# Side-chain swaps in a minibinder for a plant B box protein

Target, a B box-type domain-containing protein from Petrosaviidae: MGSSGEMPIWLENLLSEKFFVPCSQHEGVKKNEKNILCLDCCFGFCPHCIHPHRSHRLLQIRRYVYHDVVRVEDLEKLIDMCLIQSYTTNSAKVAFLNPRTQSRPFRGSGNGCRSCDRPLQEGFLYCSVSCKVTTLHVEDEW

Starting binder, 72 residues: QYSPEEFLRLNARYVRRLLSRMFPDDDDDFDDEERQRVEAEYKAFREQFRKATGVESEEDAMEEIIDFVLLN

This is the structural model for those sequences.
Amino acid sequence: MGSSGEMPIWLENLLSEKFFVPCSQHEGVKKNEKNILCLDCCFGFCPHCIHPHRSHRLLQIRRYVYHDVVRVEDLEKLIDMCLIQSYTTNSAKVAFLNPRTQSRPFRGSGNGCRSCDRPLQEGFLYCSVSCKVTTLHVEDEW
Amino acid sequence: QYSPEEFLRLNARYVRRLLSRMFPDDDDDFDDEERQRVEAEYKAFREQFRKATGVESEEDAMEEIIDFVLLN
Repeated sequence: MGSSGEMPIWLENLLSEKFFVPCSQHEGVKKNEKNILCLDCCFGFCPHCIHPHRSHRLLQIRRYVYHDVVRVEDLEKLIDMCLIQSYTTNSAKVAFLNPRTQSRPFRGSGNGCRSCDRPLQEGFLYCSVSCKVTTLHVEDEW
Repeated sequence: QYSPEEFLRLNARYVRRLLSRMFPDDDDDFDDEERQRVEAEYKAFREQFRKATGVESEEDAMEEIIDFVLLN
């Protein structure tokens, strides 16, 4: 008995897959880390494994200071990105896939993420895709 | 000795520029030597931050710096 907001398998895998680990098929090869998710096959692979999937829908995962991010312009074609804090880096708007660890309490009267309390710029409710998806899934059920 | 916020405010232009270089627009154009130089520069800054502020954890230092840049 699923909720009306059940998460697509590709989105579940996007948020749970470990990206930027070496591909076992391409050991020793430059740029061999998994950084592409095939939305049709629902798994990630490195750039050297792209050929069987070249006609499929693909999503590029990127790193921002050792954290997995996606370009907002890519993901907003697939899900509603409203109220997820975005960041402009090197001319690209990106969003974090998962929450980052916070070692200090939320400071001041600022805006905090509804799921993990990480401080946010005013006008946003979620620090990451995962925080929004998880929160809306729970709220949609009840 | 500085608080984390004081140290970062004093170095705000430097740290913003540094982190903007950590995420290239196109990974295919990013030179591995440039990546190594930027990462070494970031590591050196984290060490300066930890020494100046007393933050002991490398992970805590990283998240404090990221939060500062993203919120300011």

The site includes the target's strand residues Arg62, Arg63 and Tyr64, the adjoining Val65 and Tyr66, and loops bearing Lys31, Asn90, Arg100 and Arg118. The binder meets it with three helices and the loop after helix 1.

All structures and binding effects here come from computation, not experiment. Swaps are made in the template, the best binder so far. Residues belong to the binder unless marked as the target's.

## 1. Glu39Asn + Ile66Gln

Glu39 in helix 2 grazes target Tyr66, and Ile66 in helix 3 rests on target Val65. What do two amides do here?

Prediction: This mutant is a poorer predicted binder. Both contacts persist, but Glu63 loses target His67 and Arg100. Polar glutamine may suit the valine badly, though neither swap is isolated.

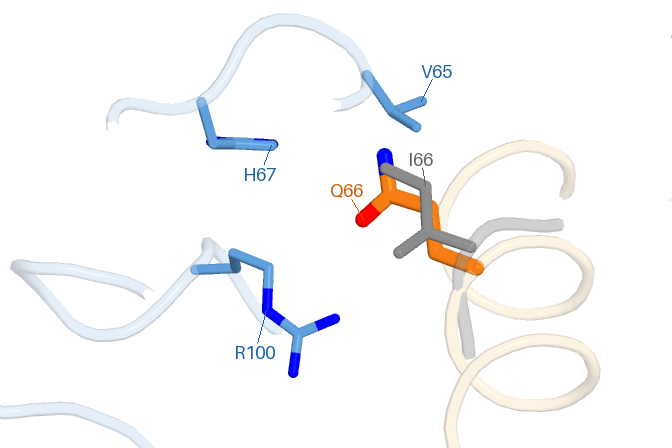
Ile66Gln near target Val65, His67 and Arg100, with the old side chain gray, the new orange and target residues blue. These views use one predicted model apiece and draw its polar contacts as dashes; the text counts only contacts that most of the models share.

## 2. Arg21Trp + Glu63Arg + Asp67Thr

Arg21 in helix 1 has no steady partner. In helix 3, Glu63 and Asp67 form salt bridges to target Arg100, and Asp67 also to target Arg118. What follows from replacing all three?

Prediction: Predicted affinity decreases sharply. No reliable binding pose emerges, plausibly because two acids vanish and a positive charge arrives beside the target's arginines.

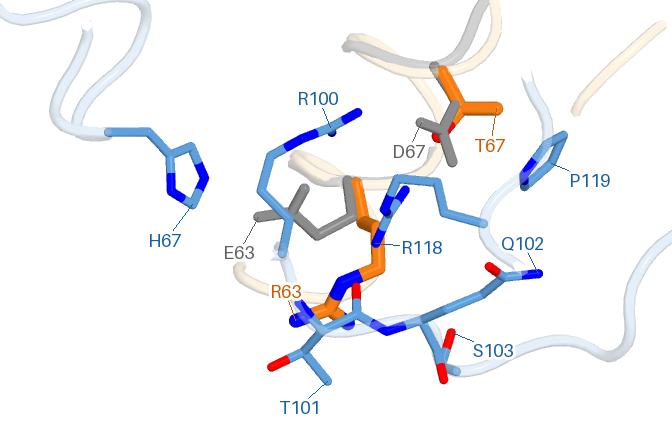
Glu63Arg + Asp67Thr laid onto the template's pose, near target Arg100 and Arg118.

## 3. Phe23Glu

Loop residue Phe23 lies against target Arg62, Arg63, Tyr64, Val69 and Thr89. How does an acid compare?

Prediction: The swap is predicted to boost binding greatly and enters the template. Glu23 touches target Tyr64 and Thr89 and hydrogen-bonds to the backbone of target Asn90. This spot seems to prefer a polar partner to a ring.

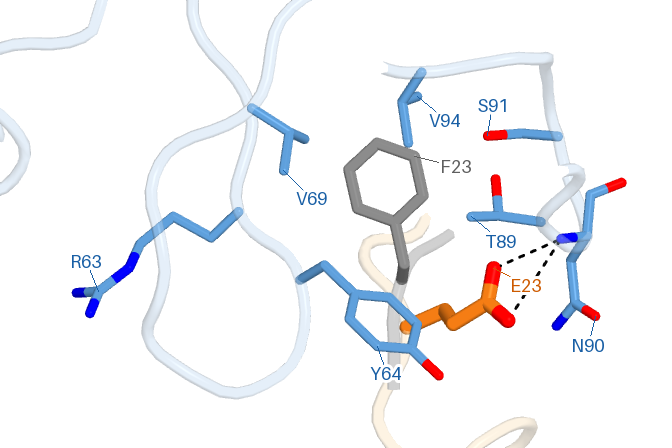
Phe23Glu among target Tyr64, Thr89 and Asn90.

## 4. Pro24Tyr + Leu71Asn

Pro24 in the loop makes no lasting contact, while Leu71 in helix 3 leans on target Gln121. What happens when both change?

Prediction: The pair is expected to help and is carried forward. Tyr24 packs against target Phe20 and Arg63, pairing backbones with the latter, and Asn71 hydrogen-bonds to target Gln121. Met22 gains a backbone bond to target Val65, and Glu23 a salt bridge to target Arg62. Replacing proline supplies a backbone NH, which may help the loop join the target's strand.

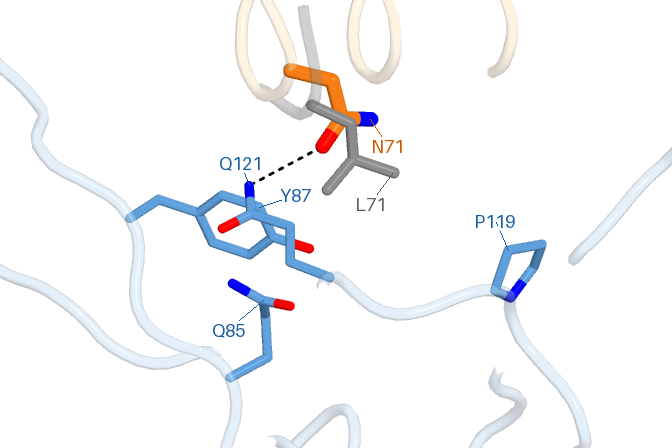
Leu71Asn near target Tyr87 and Gln121.

## 5. Glu63Lys

Glu63 now hydrogen-bonds to target Ser103 and pairs with target Arg118. What does reversing its charge do?

Prediction: This single swap is predicted to be very harmful. Lys63 reaches target Thr101, Gln102 and Ser103, but the salt bridge is gone. Repulsion from nearby arginines probably adds to the cost.

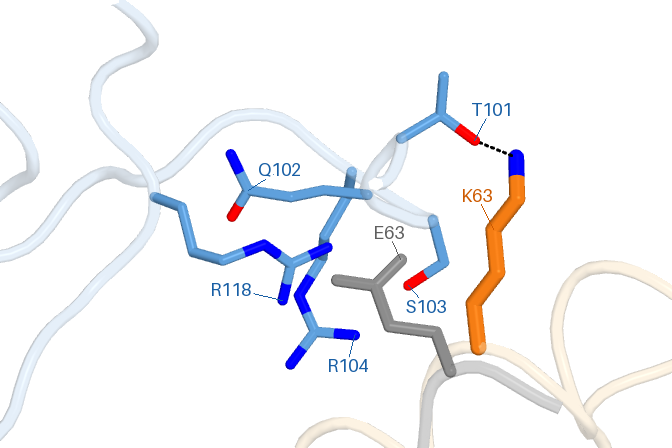
Glu63Lys beside target Thr101, Ser103 and Arg118.

## 6. Leu19Tyr + Asp26Asn

Leu19 in helix 1 contacts target Val65, and loop residue Asp26 skims target Lys31 and Asn35. How do a ring and an amide fare?

Prediction: Predicted affinity holds steady, and the template stays. Tyr19 keeps the valine contact, while Asn26 packs closer and bonds to the backbone of target Glu33. Glu63 loses its salt bridge, perhaps offsetting those gains.

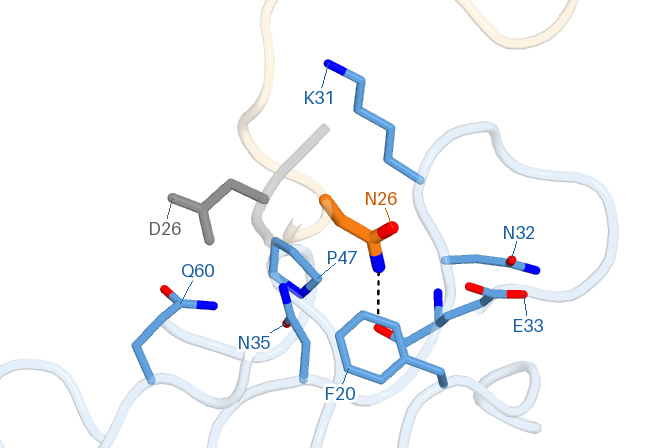
Asp26Asn near target Lys31, Glu33 and Asn35.

## 7. Glu23Gly + Asp60Ala

Glu23 bonds to target Arg62, Thr89 and Asn90, and Asp60 in helix 3 to target Ser103. What comes of trimming both?

Prediction: The swaps are predicted to diminish binding. Gly23 and Ala60 scarcely reach the target, and Tyr24 leaves target Phe20. Lost polar bonds are a likely cause, with each swap's share unknown.

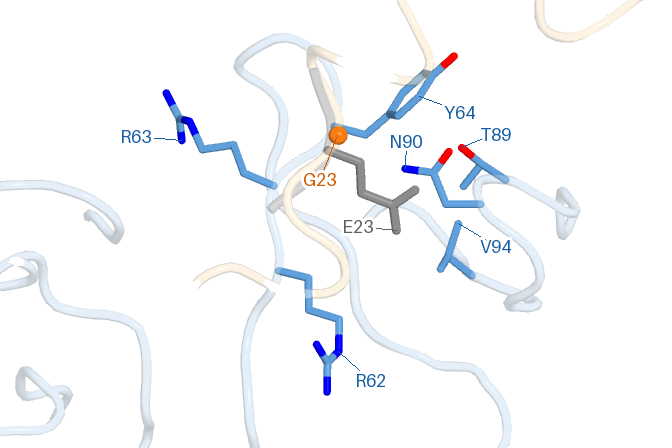
Glu23Gly beside target Arg62, Thr89 and Asn90.

## 8. Glu23Gln + Asp25Thr + Phe30Met

In the loop, Glu23 and Asp25 both pair with target Arg62, and Phe30 brushes target Lys31. Do the charges matter?

Prediction: This mutant is predicted to be harmless but no improvement, so it is set aside. Both salt bridges go, and Thr25 and Met30 make only glancing contact. Gln23 still hydrogen-bonds to target Thr89 and Asn90, suggesting that these bonds matter more than charge.

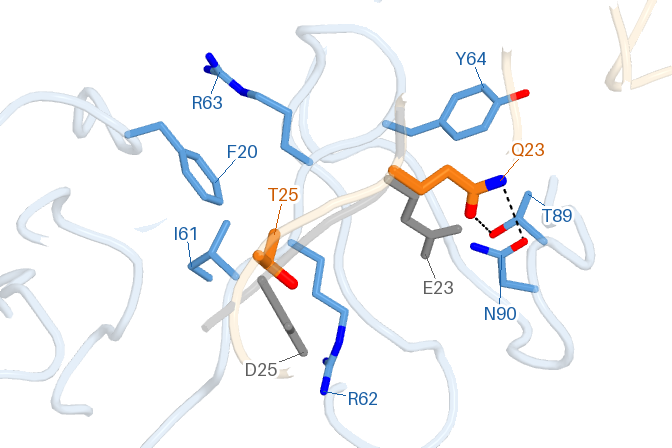
Glu23Gln + Asp25Thr near target Arg62, Thr89 and Asn90.

## 9. Asp28Thr

The loop backbone at Asp28 hydrogen-bonds to target Lys31. What does threonine change?

Prediction: Predicted affinity hardly moves, and Asp28 stays. Thr28 only grazes the lysine, so that bond appears dispensable.

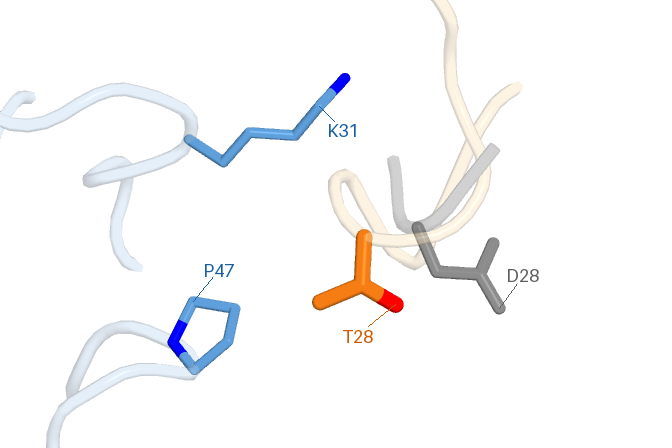
Asp28Thr near target Lys31 and Pro47.

## 10. Phe30Tyr + Glu63Lys + Leu70Arg

Phe30 skims target Lys31, Glu63 pairs with target Arg118, and Leu70 in helix 3 nestles against target Tyr64, Tyr87 and Phe96. How does this combination do?

Prediction: It is a far poorer predicted binder, with no dependable pose. Glu63Lys alone could account for that, although placing a charge in the aromatic patch may also cost.

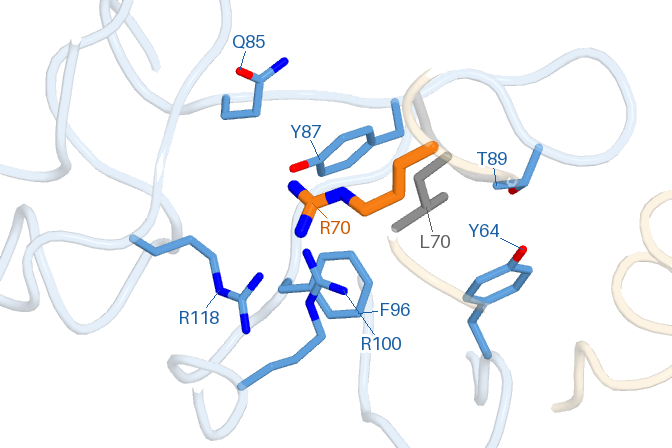
Leu70Arg laid onto the template's pose, near target Tyr64, Tyr87 and Phe96.

## 11. Ile66Leu

Ile66 sits on target Val65. What if its branch point moves?

Prediction: The mutant is an equally good predicted binder and is not adopted. Leu66 touches target Tyr64 as well as Val65, but either hydrophobic isomer seems to serve.

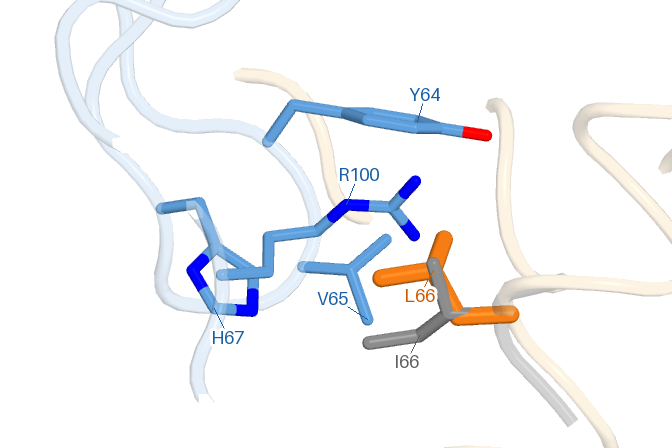
Ile66Leu beside target Tyr64 and Val65.

## 12. Asp25Gly + Met62His + Ile66Leu

Asp25 contacts target Asn35, Gln60 and Arg62. In helix 3, Met62 meets target Tyr66 and Ile66 meets target Val65. What is the joint effect?

Prediction: Predicted affinity increases, and all three swaps enter the template. His62 packs against target Val65 and hydrogen-bonds to target His67, Leu66 adds target Tyr64, and Gly25 makes only faint contacts. Since Ile66Leu alone is neutral, the histidine's bond or a more flexible loop may explain the gain.

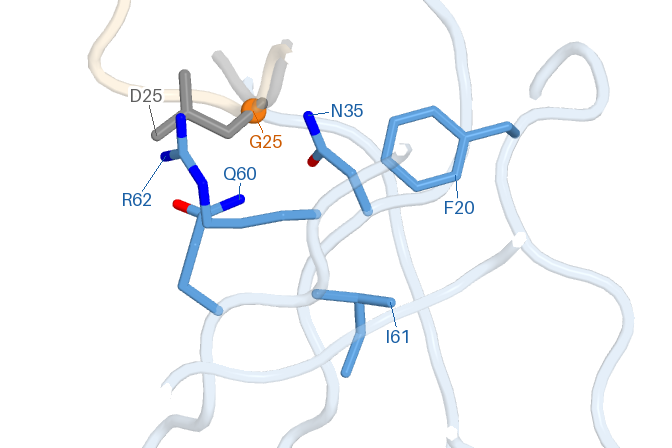
Asp25Gly near target Asn35, Gln60 and Arg62.

## 13. Met22Trp + Glu23Tyr + Tyr42Phe

Met22 in helix 1 and Tyr42 in helix 2 both touch target Tyr66, while Glu23 bonds to target Arg62, Thr89 and Asn90. How are these aromatics received?

Prediction: They are expected to hurt badly. Trp22 keeps methionine's contacts, but Phe42 disengages and His62 loses its partners. Tyr23 packs broadly and bonds to target Arg62, yet lacks the bonds to target Thr89 and Asn90. As with Phe23, a ring may fit poorly here.

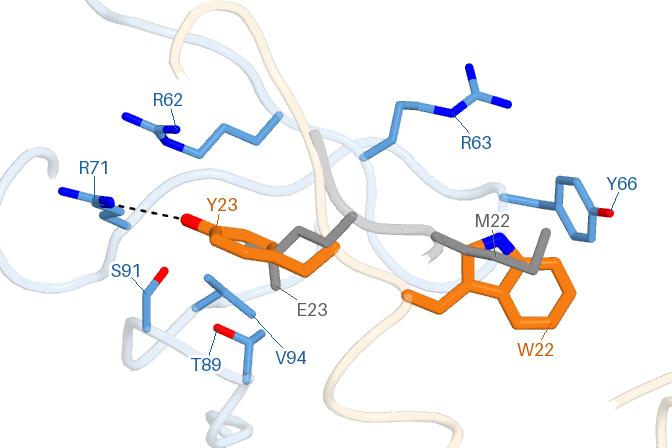
Glu23Tyr + Met22Trp near target Arg62, Tyr66 and Thr89.

## 14. Leu19Arg + Glu63Arg + Glu64Asp

Leu19 rests on target Val65, Glu63 pairs with target Arg118, and neighboring Glu64 brushes target Arg104. What do two arginines and a shorter acid bring?

Prediction: Predicted affinity decreases steeply. Arg19 moves to target Tyr64 and Asp64 pairs with target Arg104, but binder Arg63 forfeits the bridge to target Arg118. Given mutant 5, that charge reversal is the leading suspect.

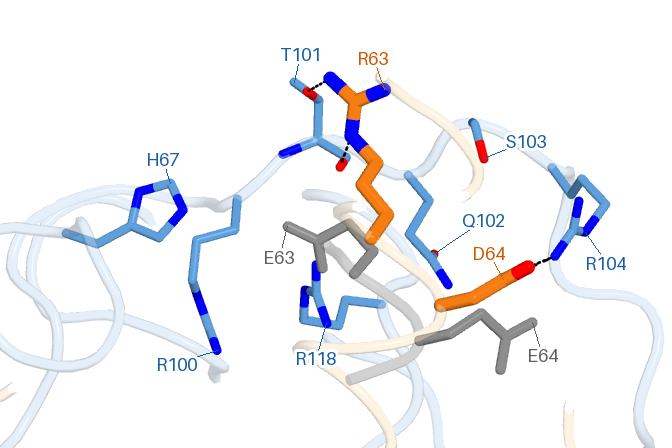
Glu63Arg + Glu64Asp near target Ser103, Arg104 and Arg118.

## 15. Asp27Glu + Asp32Thr

Loop residue Asp27 has no stable contact, and Asp32 in helix 2 grazes target Lys30 and Lys31. Does altering them register?

Prediction: The pair is predicted to be neutral, leaving the template unchanged. Glu27 just reaches target Lys31 and Pro47, and Thr32 has no steady partner. Both positions appear peripheral.

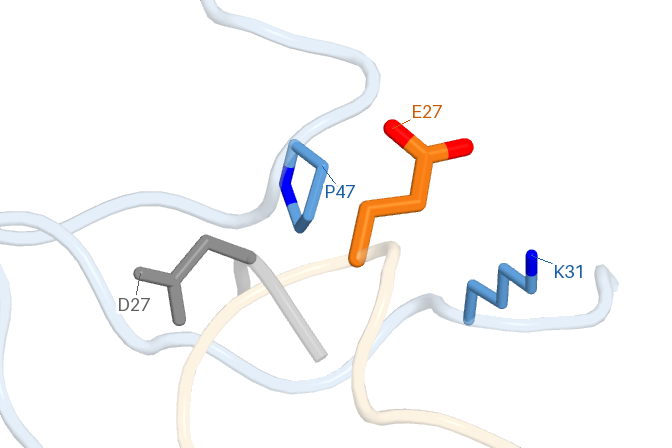
Asp27Glu near target Lys31 and Pro47, with the template laid onto the new pose.

## 16. Asp67Asn + Leu70Phe

Asp67 bridges target Arg100 and Arg118, and Leu70 occupies the aromatic patch. What do an amide and a ring offer?

Prediction: They are predicted to diminish binding severely. Phe70 keeps the patch and adds a backbone bond to target Gln121, while Asn67 retains only a hydrogen bond to target Arg100. The lost charge is a plausible cause, though the ring's bulk may contribute.

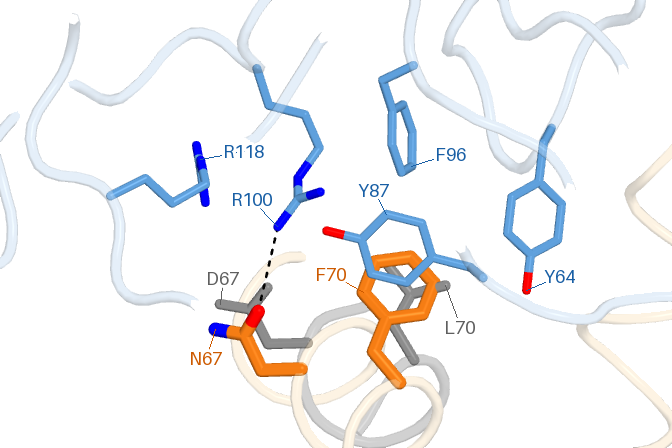
Leu70Phe + Asp67Asn among target Tyr87, Phe96, Arg100 and Arg118.

## 17. Tyr24Lys + Asp28Thr + Asp32Ala

Tyr24 lies on target Phe20 and Arg63, while Asp28 and Asp32 sit by target Lys31. How does the interface respond?

Prediction: This mutant is expected to hurt. The pose shifts, Lys24 merely grazes target Asn90, and backbone pairing with target Arg63 and Val65 disappears. Thr28 packs against target Lys31, and Ala32 makes no steady contact. Earlier swaps at 28 and 32 are tolerated, so losing Tyr24 probably matters most.

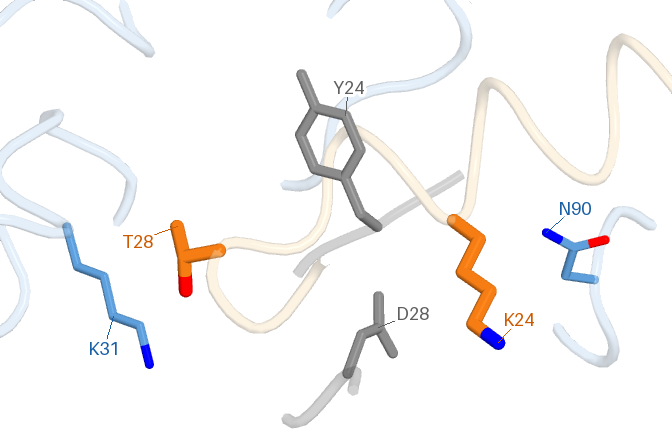
Tyr24Lys + Asp28Thr near target Lys31 and Asn90, with the template laid onto the new pose.

## What this target wants

The best design is mutant 12, a far better predicted binder than the start: QYSPEEFLRLNARYVRRLLSRMEYGDDDDFDDEERQRVEAEYKAFREQFRKATGVESEEDAHEEILDFVLNN

It carries Phe23Glu + Pro24Tyr + Asp25Gly + Met62His + Ile66Leu + Leu71Asn.

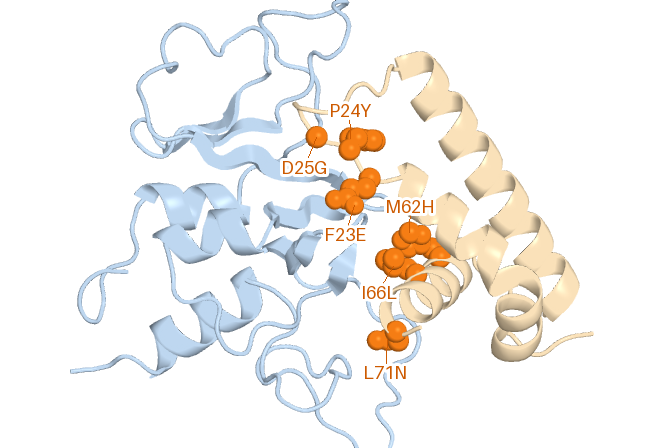
The final complex, with the target pale blue, the binder pale orange and side chains changed from the start as orange spheres.

In the binder's loop, the predictions favor glutamate, or probably glutamine, at 23 to hydrogen-bond with target Thr89 and Asn90. They also favor tyrosine at 24, with the backbone at 22 and 24 paired to the target.

In helix 3, they favor acids facing the target's arginines, clearly at 63 and probably at 67. Aliphatic side chains at 66 and 70 cover target Val65 and the aromatic patch. His62 and Asn71 add hydrogen bonds, though neither is tested alone. Binder positions 26 to 28 and 32 appear tolerant.

The clearest things to avoid are a positive charge at 63 and a ring at 23. Combined swaps also argue against glycine at 23, lysine at 24, glutamine at 66 and a neutral residue at 67.